The surface this binder covers belongs to the protein component of ribonuclease P from the Parcubacteria group, a protein that partners with RNA in an enzyme trimming the leading ends of tRNA precursors. It offers a greasy patch of aromatic rings and other hydrophobic side chains, bordered by many positively charged lysines and arginines.

Target: MLPKQYRLTKDRDFKFIFRKGRNCFKGEFGIKFLKNNLDVSRFGFVVSNKIAKKANKRNLIKRRLREIIRKNLSNIEVGLDVMIMARLEIKKLNFFELKEKLERTLWQIRILN

The binder is a minibinder of 66 residues that lays two helices across this surface.

Starting binder: EEEEFEEDDDEKQDRLMDLLEDFFGDKFDYYMEKNGGNPAGFEAFNKYMTKYFDEAVKAIKELLNQ

A model of the two together, with the target as the first chain:
Amino acid sequence: MLPKQYRLTKDRDFKFIFRKGRNCFKGEFGIKFLKNNLDVSRFGFVVSNKIAKKANKRNLIKRRLREIIRKNLSNIEVGLDVMIMARLEIKKLNFFELKEKLERTLWQIRILN
Amino acid sequence: EEEEFEEDDDEKQDRLMDLLEDFFGDKFDYYMEKNGGNPAGFEAFNKYMTKYFDEAVKAIKELLNQ
């Protein structure tokens, strides 16, 4: 489970990311990120209805994405607010495949080291 | 306004963020599909959300207060 201090928990956090964030699109993910003034990075996850129609299934996918981030926290750049938007292509991935693709994407954009 | 919640309000805040993220996903899919994918779809989605963010939050907060 990703502790709450590493999650985007307020609507205004997303508002800043949409207004000022950098856009990056690599592979199966759209990513927006913005430097924050904190000692930690924080993450938000967007999973569409096309990936999972029911809200509880979308929340299951978000929990998997949060676990991947949790396992990588020690290697992630600090001081970033990051919004991760999963594309439809993730629908058929198992957890290991999802983990590899998210890690690769974050590495390519230099968020994961 | 009191945007911060106590323990029970953490559940309400989590619900707000879940619904807001679902809304983001719907618009992300819409603009990706409408614009033939990346990068135009992602750019269009970001423009939409920048313009209509406050309205979306307001609508979702109203739903949660019913």

On the target, Phe14, Phe18, Phe25, Val46, Met83 and Met85 supply much of the grease, while Lys15, Lys32, Lys50, Arg58 and Lys62 supply positive charge. The binder's first helix brings Met17, Leu20, Glu21, Phe24 and Phe28; its second brings Phe42, Asn46, Phe53 and Asp54.

Everything below, structures and outcomes alike, is computed by a structural model: plausible, but not confirmed by any measurement. Each mutant is compared with the baseline, the best design so far, and replaces it only if its predicted binding is better.

What happens with Met17Ile? This position sits early in the binder's first helix, where Met17 lies against the target's Thr9, Lys10, Asp11 and Phe14. The mutation swaps a long, flexible hydrophobic side chain for a compact, branched one.

Prediction: affinity is higher, and Ile17 joins the baseline. Ile17 keeps Thr9, Lys10 and Phe14 but leaves Asp11, which the binder's Leu16 now touches. Phe24 also reaches Met83, and Phe28 reaches Phe25. The compact shape probably suits this spot better.

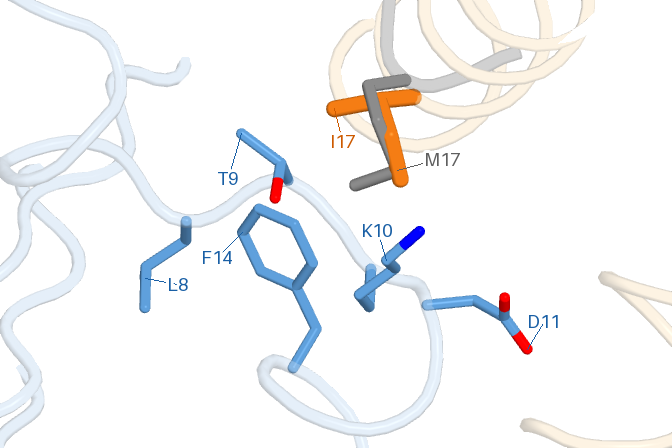
Close-up of Met17Ile, with the old side chain in gray, the new one in orange, and the target's Leu8, Thr9, Lys10, Asp11 and Phe14 in blue. The close-ups each come from a single predicted structure, whose polar contacts are dashed; the text goes by what most predictions agree on, which may be fewer bonds.

One turn further along the same helix, Leu20 rests against the target's Asp11. Does Leu20Glu, which puts a negative charge in place of a greasy side chain, help or hurt?

Prediction: the mutation destabilizes the complex, so Leu20 stays. Glu20 now sits close to Asp11, and two negative charges likely repel each other. Ile17 also loses its contacts with Lys10 and Phe14, although Glu21 gains a hydrogen bond to the backbone of Phe45.

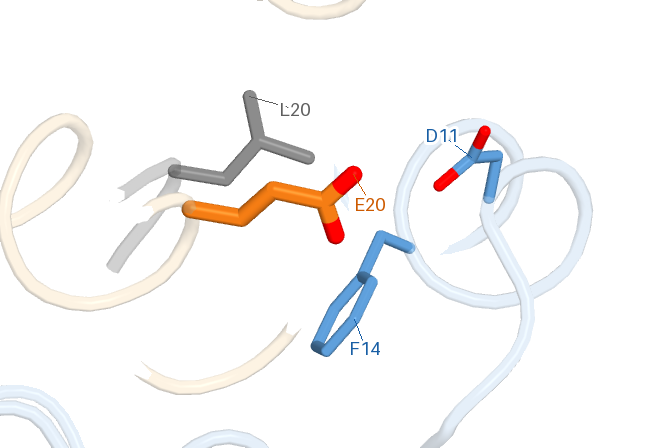
Close-up of Leu20Glu with the target's Asp11 and Phe14.

Next door, Glu21 does two jobs: it lies against the target's Phe14 and forms a salt bridge with Lys62. How much does the complex depend on it? Glu21Ala cuts the side chain back to a single methyl group.

Prediction: affinity is much lower, and the baseline keeps Glu21. Ala21 touches only Val46. The salt bridge is gone, and elsewhere Phe24 loses Met83 and Met32 loses Phe25. The likely reason is that alanine has neither the charge to pair with Lys62 nor the length to cover Phe14.

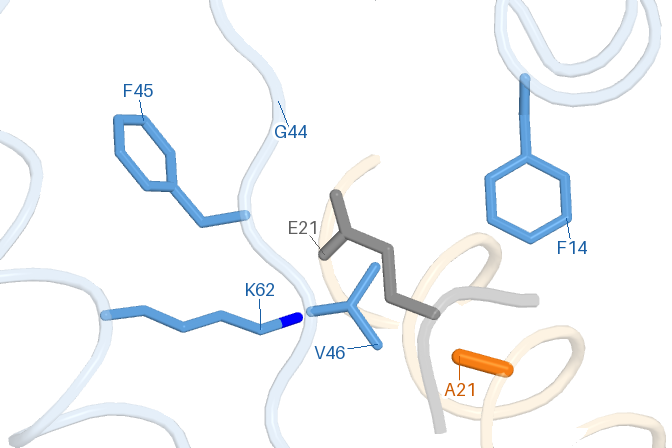
Close-up of Glu21Ala with the target's Phe14, Gly44, Phe45, Val46 and Lys62.

Phe24, in the middle of the first helix, is surrounded by the target's Phe14, Phe18, Val46 and Met83. Phe24Tyr keeps the aromatic ring and adds one hydroxyl group. Can such a small change matter?

Prediction: the mutation strongly destabilizes the complex, and Phe24 remains. Surprisingly, Tyr24 touches the same four target residues, so the contact list alone does not explain the drop. One plausible cause is the cost of placing a polar hydroxyl in such greasy surroundings.

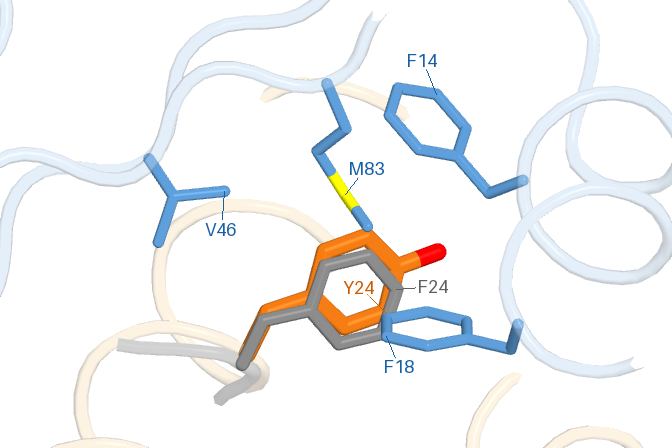
Close-up of Phe24Tyr with the target's Phe14, Phe18, Val46 and Met83.

Asn38 lies in the loop between the helices, against the target's Phe25. Would a hydrophobic side chain be a better partner for that ring? Asn38Val tests the idea.

Prediction: binding is sharply reduced, and Asn38 stays. The model no longer finds a reliable placement for the mutant on the target, so no new contacts can be read. Valine lacks asparagine's polar group, which may matter in this loop, but the contacts do not show why.

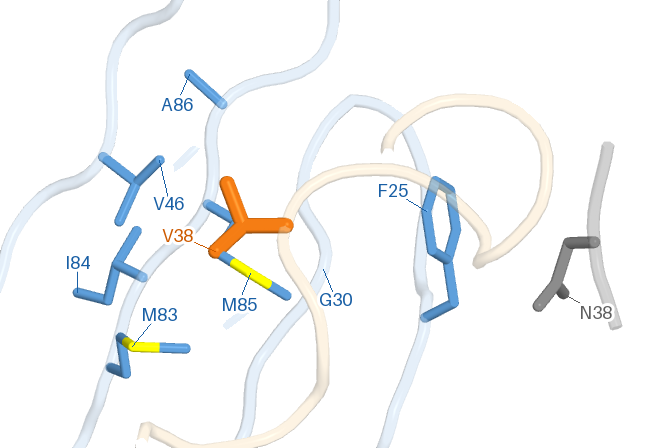
Close-up of Asn38Val, laid onto the earlier design's pose, with the target's Phe25, Gly30, Val46, Met83, Ile84, Met85 and Ala86.

Near the start of the second helix, Phe42 covers a broad stretch of the target: Asn23, Phe25, Gly30, Lys32 and Met85. What does a still larger aromatic side chain do there, in the mutant Phe42Trp?

Prediction: affinity is essentially unchanged, so the baseline keeps Phe42. Trp42 touches the same five residues, while Met32 gives up its contact with Arg87. Both side chains are large, flat and hydrophobic, which probably explains why one can stand in for the other.

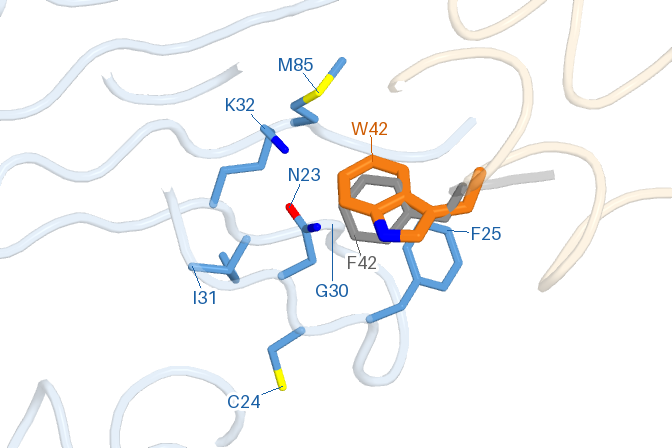
Close-up of Phe42Trp with the target's Asn23, Cys24, Phe25, Gly30, Ile31, Lys32 and Met85.

Now two mutations arrive together: Ile17Met + Phe53Gly. Ile17 touches Thr9, Lys10 and Phe14. Phe53, in the second helix, lies against Asp11, Phe14, Lys15 and Phe18. What becomes of the complex when one position reverts and the other loses its side chain?

Prediction: affinity is much lower, and neither mutation is kept. Met17 holds the same three contacts as Ile17, but Gly53 has no steady contact with the target. Phe24 loses Val46 and Met83, and Thr50 loses its hydrogen bond to the backbone of Phe18. Methionine at 17 costs less than this in the earlier comparison, so losing the large ring at 53 probably accounts for much of the drop, though the pair is not separated here.

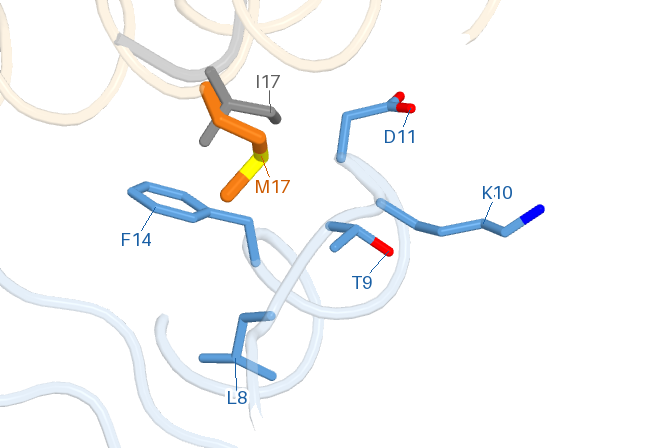
Close-up of Ile17Met with the target's Leu8, Thr9, Lys10, Asp11 and Phe14.

Position 17 comes up again, this time as Ile17Leu. The two side chains have the same atoms in a different branching pattern, and Ile17 lies against Thr9, Lys10 and Phe14. Is leucine an equal substitute?

Prediction: binding is reduced, so Ile17 stays. Leu17 keeps Thr9 and Phe14 but loses Lys10, and the binder's Asp14 no longer forms its salt bridge with Lys4. Since grease is present either way, side-chain shape seems to be what counts.

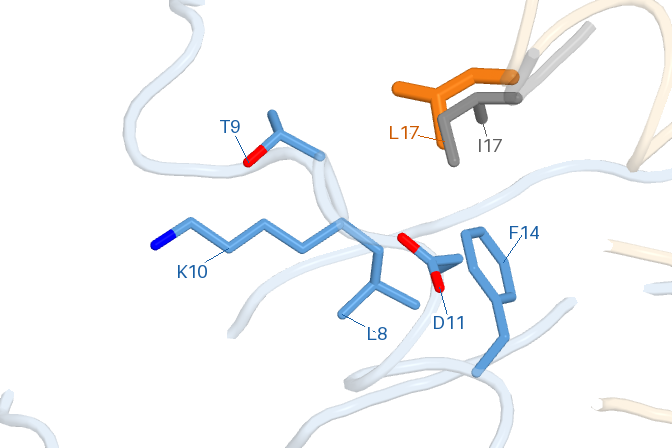
Close-up of Ile17Leu with the target's Leu8, Thr9, Lys10, Asp11 and Phe14.

Asp22 holds a salt bridge with the target's Arg58 from the first helix. What does Asp22Glu do, keeping the negative charge but putting it on a longer arm?

Prediction: affinity stays about the same, and the baseline retains Asp22. Glu22 makes the same salt bridge with Arg58. Here the charge appears to matter more than the length of the side chain carrying it.

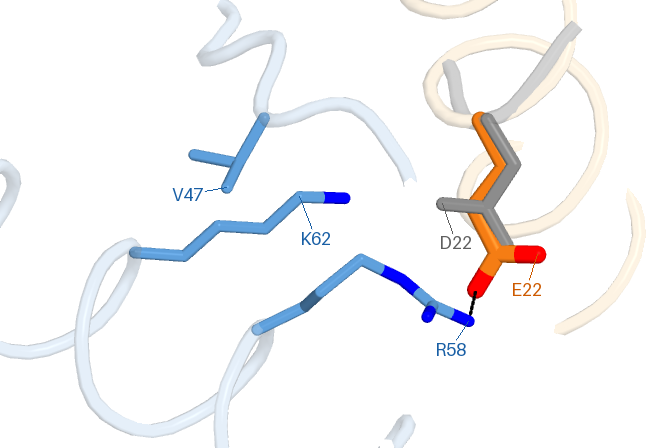
Close-up of Asp22Glu with the target's Val47, Arg58 and Lys62.

Two first-helix positions change together in Asp18Ser + Phe28Met. Asp18 has only a glancing contact with Lys62, while Phe28 lies against Phe25, Met85 and Arg87. Does trading a charge for a hydroxyl, and a ring for a flexible chain, shift the balance?

Prediction: the pair leaves binding roughly unchanged, and neither mutation is carried forward. Ser18 makes light contact with Asn59 and Lys62. Met28 keeps Met85 but not Phe25 or Arg87, and Met32 loses those same two residues. Glu21 gains a hydrogen bond to the backbone of Phe45. Methionine is still hydrophobic, which may be enough near Met85.

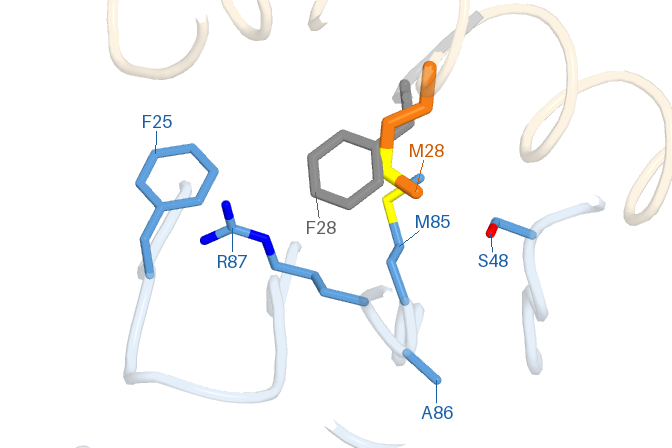
Close-up of Phe28Met with the target's Phe25, Ser48, Met85, Ala86 and Arg87.

Phe24Tyr returns with a companion: Phe24Tyr + Met49Gln. In the baseline, Phe24 touches Phe14, Phe18, Val46 and Met83, and Met49, on the second helix, touches Phe18. How does the complex respond to added polarity at both places?

Prediction: the double mutant strongly destabilizes the complex, so Phe24 and Met49 both stay. Tyr24 now meets only Phe18, while Gln49 touches Phe18 and Lys32. Tyrosine alone is already predicted to be very costly, again plausibly because of its hydroxyl. What Met49Gln adds cannot be told from this pair.

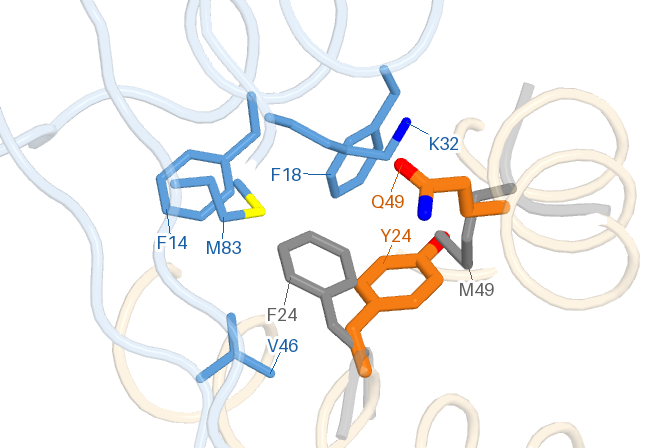
Close-up of Phe24Tyr + Met49Gln with the target's Phe14, Phe18, Lys32, Val46 and Met83.

Glu21 pairs with Lys62 and covers Phe14. Glu21Asp keeps the negative charge but shortens the side chain by one carbon. Is the charge enough?

Prediction: affinity is much lower, and Glu21 remains. Asp21 still forms the salt bridge with Lys62, but the contact with Phe14 disappears. Phe24 also loses Met83, while Phe28 and Met32 both lose Phe25. The shorter reach is the likely problem, so this position seems to need both charge and length.

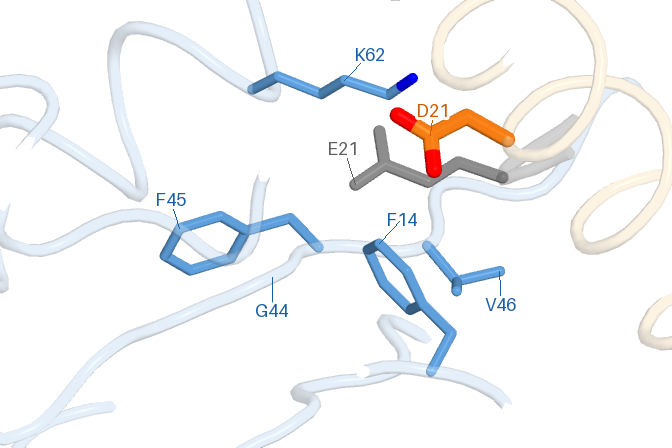
Close-up of Glu21Asp with the target's Phe14, Gly44, Phe45, Val46 and Lys62.

On the second helix, Asp54 forms a salt bridge with the target's Lys15. What if the charge goes and a small polar side chain takes its place, as in Asp54Thr?

Prediction: binding is greatly reduced, and the baseline keeps Asp54. The model gives no dependable position for this mutant on the target, so its contacts cannot be listed. Threonine has no charge to offer Lys15, which probably contributes.

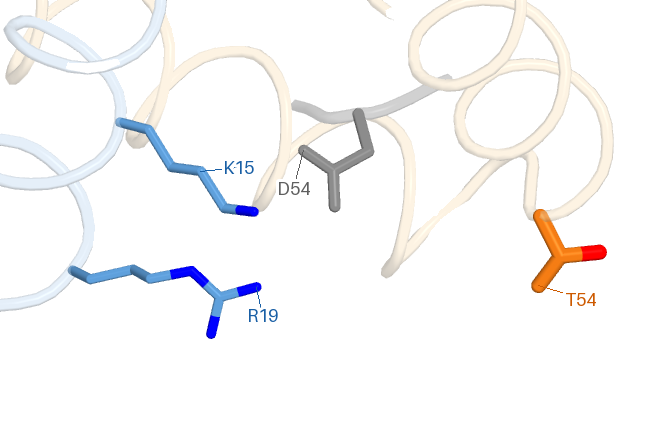
Close-up of Asp54Thr, laid onto the earlier design's pose, with the target's Lys15 and Arg19.

Gly25, beside Phe24 in the first helix, has no side chain and only grazes Val46 and Ser48. Does the space there welcome something larger and polar, in the mutant Gly25Asn?

Prediction: the mutation strongly destabilizes the complex, so Gly25 stays. Yet Asn25 gains contact with Val47 and a hydrogen bond to its backbone. Meanwhile, Phe28 and Asn38 both lose Phe25. The added bulk may disturb a close approach, and the new hydrogen bond does not make up for it.

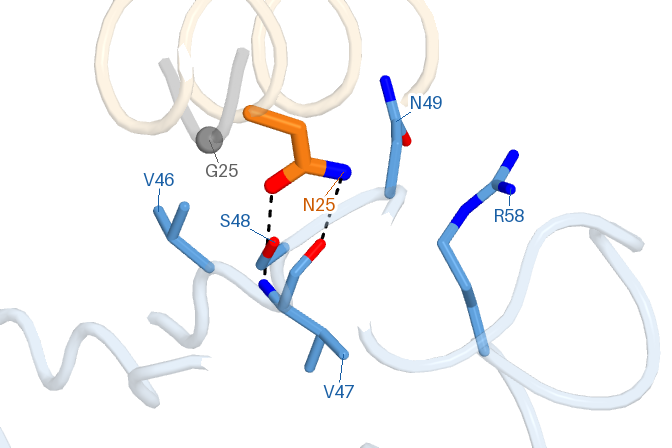
Close-up of Gly25Asn with the target's Val46, Val47, Ser48, Asn49 and Arg58.

Asp26Ser + Asn38Met changes a first-helix residue that lightly meets Asn49 and the loop residue that rests on Phe25. Can a long hydrophobic side chain at 38 improve matters while serine replaces the acid at 26?

Prediction: affinity is much lower, and the baseline keeps both Asp26 and Asn38. Met38 still touches Phe25, and Ser26 lightly meets Ser48 and Asn49. However, Phe42 loses Gly30 and Lys32, and Phe24 loses Met83. The two effects cannot be separated, but a hydrophobic residue at 38 again accompanies a large drop.

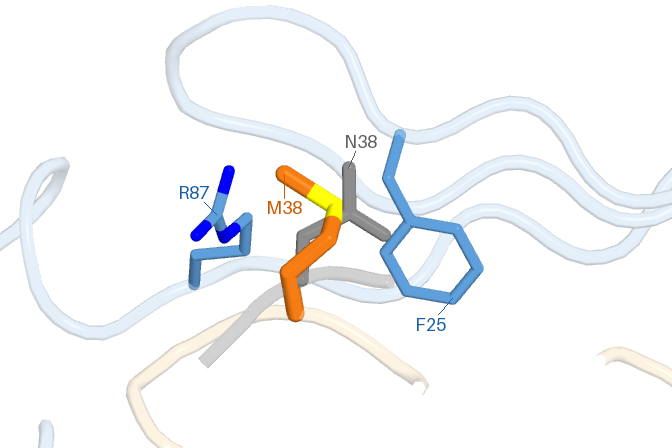
Close-up of Asn38Met with the target's Phe25 and Arg87.

Lys47 is on the second helix but has no steady contact with the target. Does reversing its charge, with Lys47Glu, have any effect?

Prediction: binding is practically unchanged, so Lys47 stays. Glu47 has no steady target contact either, and the only listed difference is that Met32 loses Arg87. With no partner close by, the new charge probably has little to act on.

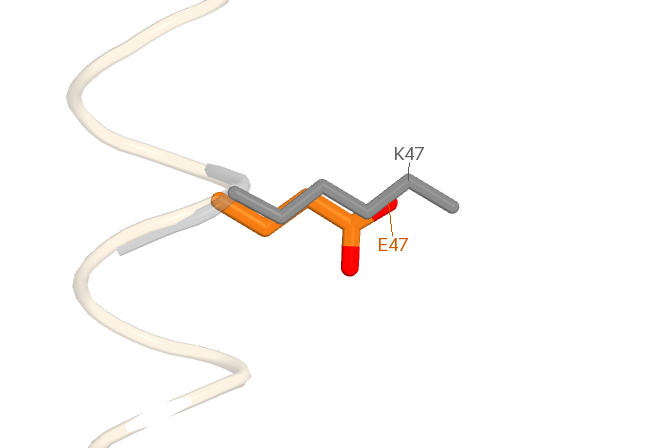
Close-up of Lys47Glu; no target residue is close enough to be drawn.

Phe24Leu + Asn46Gln alters both helices. Phe24 sits among Phe14, Phe18, Val46 and Met83; Asn46 touches Lys32 and hydrogen-bonds to it. Will leucine's grease and glutamine's longer amide serve as well?

Prediction: affinity is much lower, and both original residues remain. No trustworthy arrangement of the complex emerges, so the new contacts are unknown. Leucine lacks the aromatic ring and glutamine is longer than asparagine; either could be responsible.

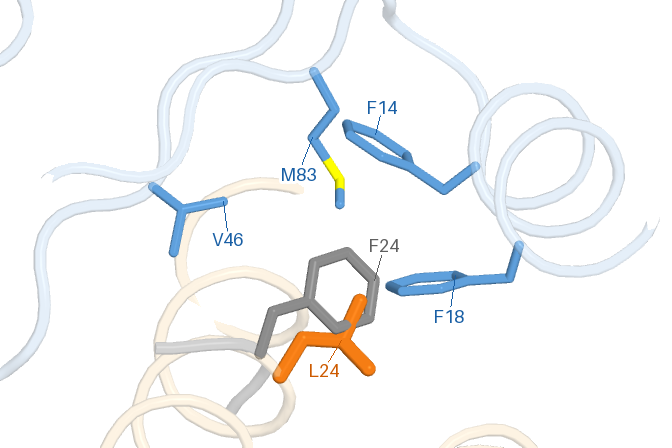
Close-up of Phe24Leu, laid onto the earlier design's pose, with the target's Phe14, Phe18, Val46 and Met83.

Asn46 is now changed by itself. It contacts Lys32 and hydrogen-bonds to it; Asn46Thr replaces its amide with a smaller hydroxyl-bearing side chain. Is that polarity sufficient?

Prediction: the mutation strongly destabilizes the complex, and the baseline keeps Asn46. The model cannot place the mutant on the target with confidence, so there are no contacts to compare. Threonine is smaller and lacks the amide, which may weaken the link to Lys32.

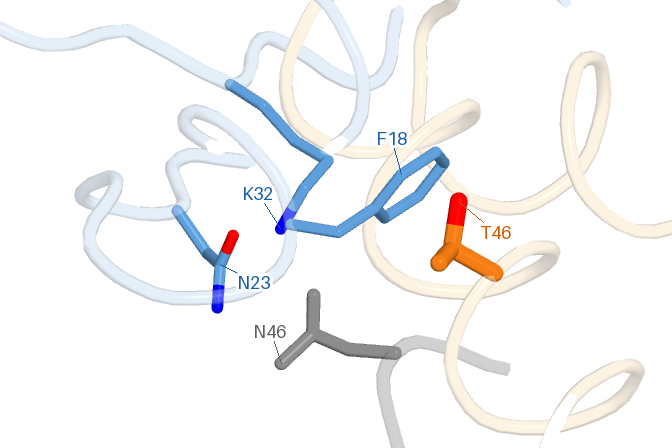
Close-up of Asn46Thr, laid onto the earlier design's pose, with the target's Phe18, Asn23 and Lys32.

Phe28Met appears again, now beside Pro39Glu. Phe28 lies against Phe25, Met85 and Arg87, whereas Pro39, at the start of the second helix, has no steady target contact. What does the combination Phe28Met + Pro39Glu do?

Prediction: affinity is higher, and both mutations enter the baseline. Met28 touches Ser48, Met85 and Arg87, and Glu39 now lies against Phe25, where Asn38 no longer does. Lys61 forms a salt bridge with Asp11, and Glu21 hydrogen-bonds to the backbone of Phe45. With Asp18Ser, Phe28Met made little difference, so Pro39Glu may contribute here, but no mutant isolates it.

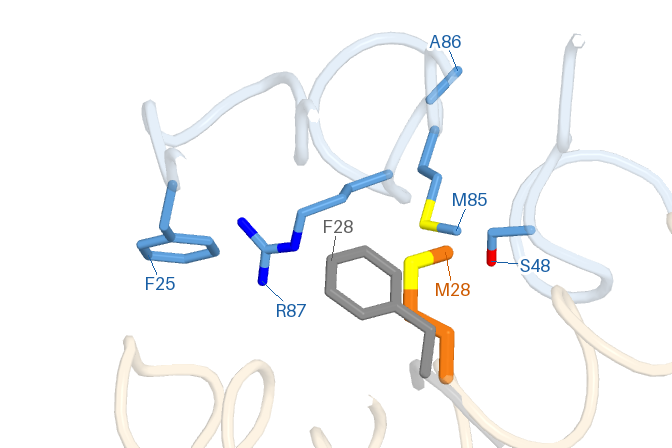
Close-up of Phe28Met with the target's Phe25, Ser48, Met85, Ala86 and Arg87.

This last baseline is the best design overall. It carries Met17Ile, Phe28Met and Pro39Glu, and its predicted affinity is far higher than that of the starting binder.

Final binder: EEEEFEEDDDEKQDRLIDLLEDFFGDKMDYYMEKNGGNEAGFEAFNKYMTKYFDEAVKAIKELLNQ

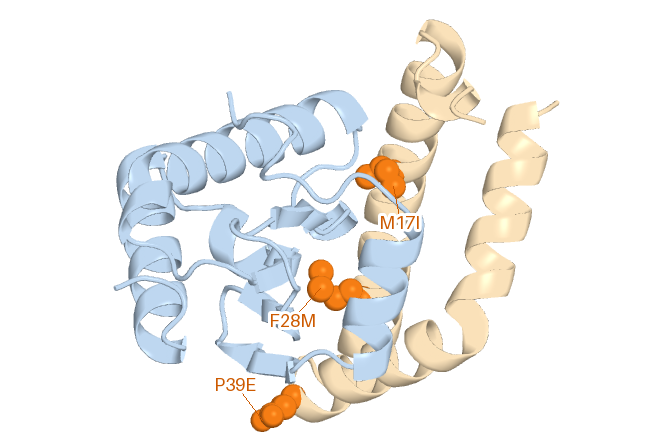
The whole final complex, with the target in pale blue, the binder in pale orange, and the side chains that differ from the start shown as orange spheres.

What does this target want from a binder? The predictions favor a greasy core with acids placed opposite its lysines and arginines. At the center, position 24 favors phenylalanine: tyrosine is costly, and leucine fails in company with another change. Position 42 accepts either phenylalanine or tryptophan. Position 53 probably needs its large ring, though its removal was tested only alongside a second mutation. Position 17 favors isoleucine over both methionine and leucine, and position 20 favors leucine over glutamate.

Around that core, position 21 favors glutamate, whose charge meets Lys62 and whose length covers Phe14. Position 22 works with either acid facing Arg58, and position 54 favors aspartate over threonine opposite Lys15. Asparagine is preferred at 46, near Lys32, and at 38, in the loop. Glycine is preferred at 25. Position 28 tolerates phenylalanine or methionine, and glutamate at 39 looks promising beside methionine, though its own share is unknown. Position 47, away from the surface, appears indifferent to charge.

The predictions advise against a negative charge beside Asp11, a hydroxyl in the pocket around position 24, extra bulk at 25 and hydrophobic replacements at 38. They also caution against judging a mutation by one new hydrogen bond, or by an unchanged list of contacts: Gly25Asn gains a bond and Phe24Tyr keeps its neighbors, yet both are predicted to bind much less well.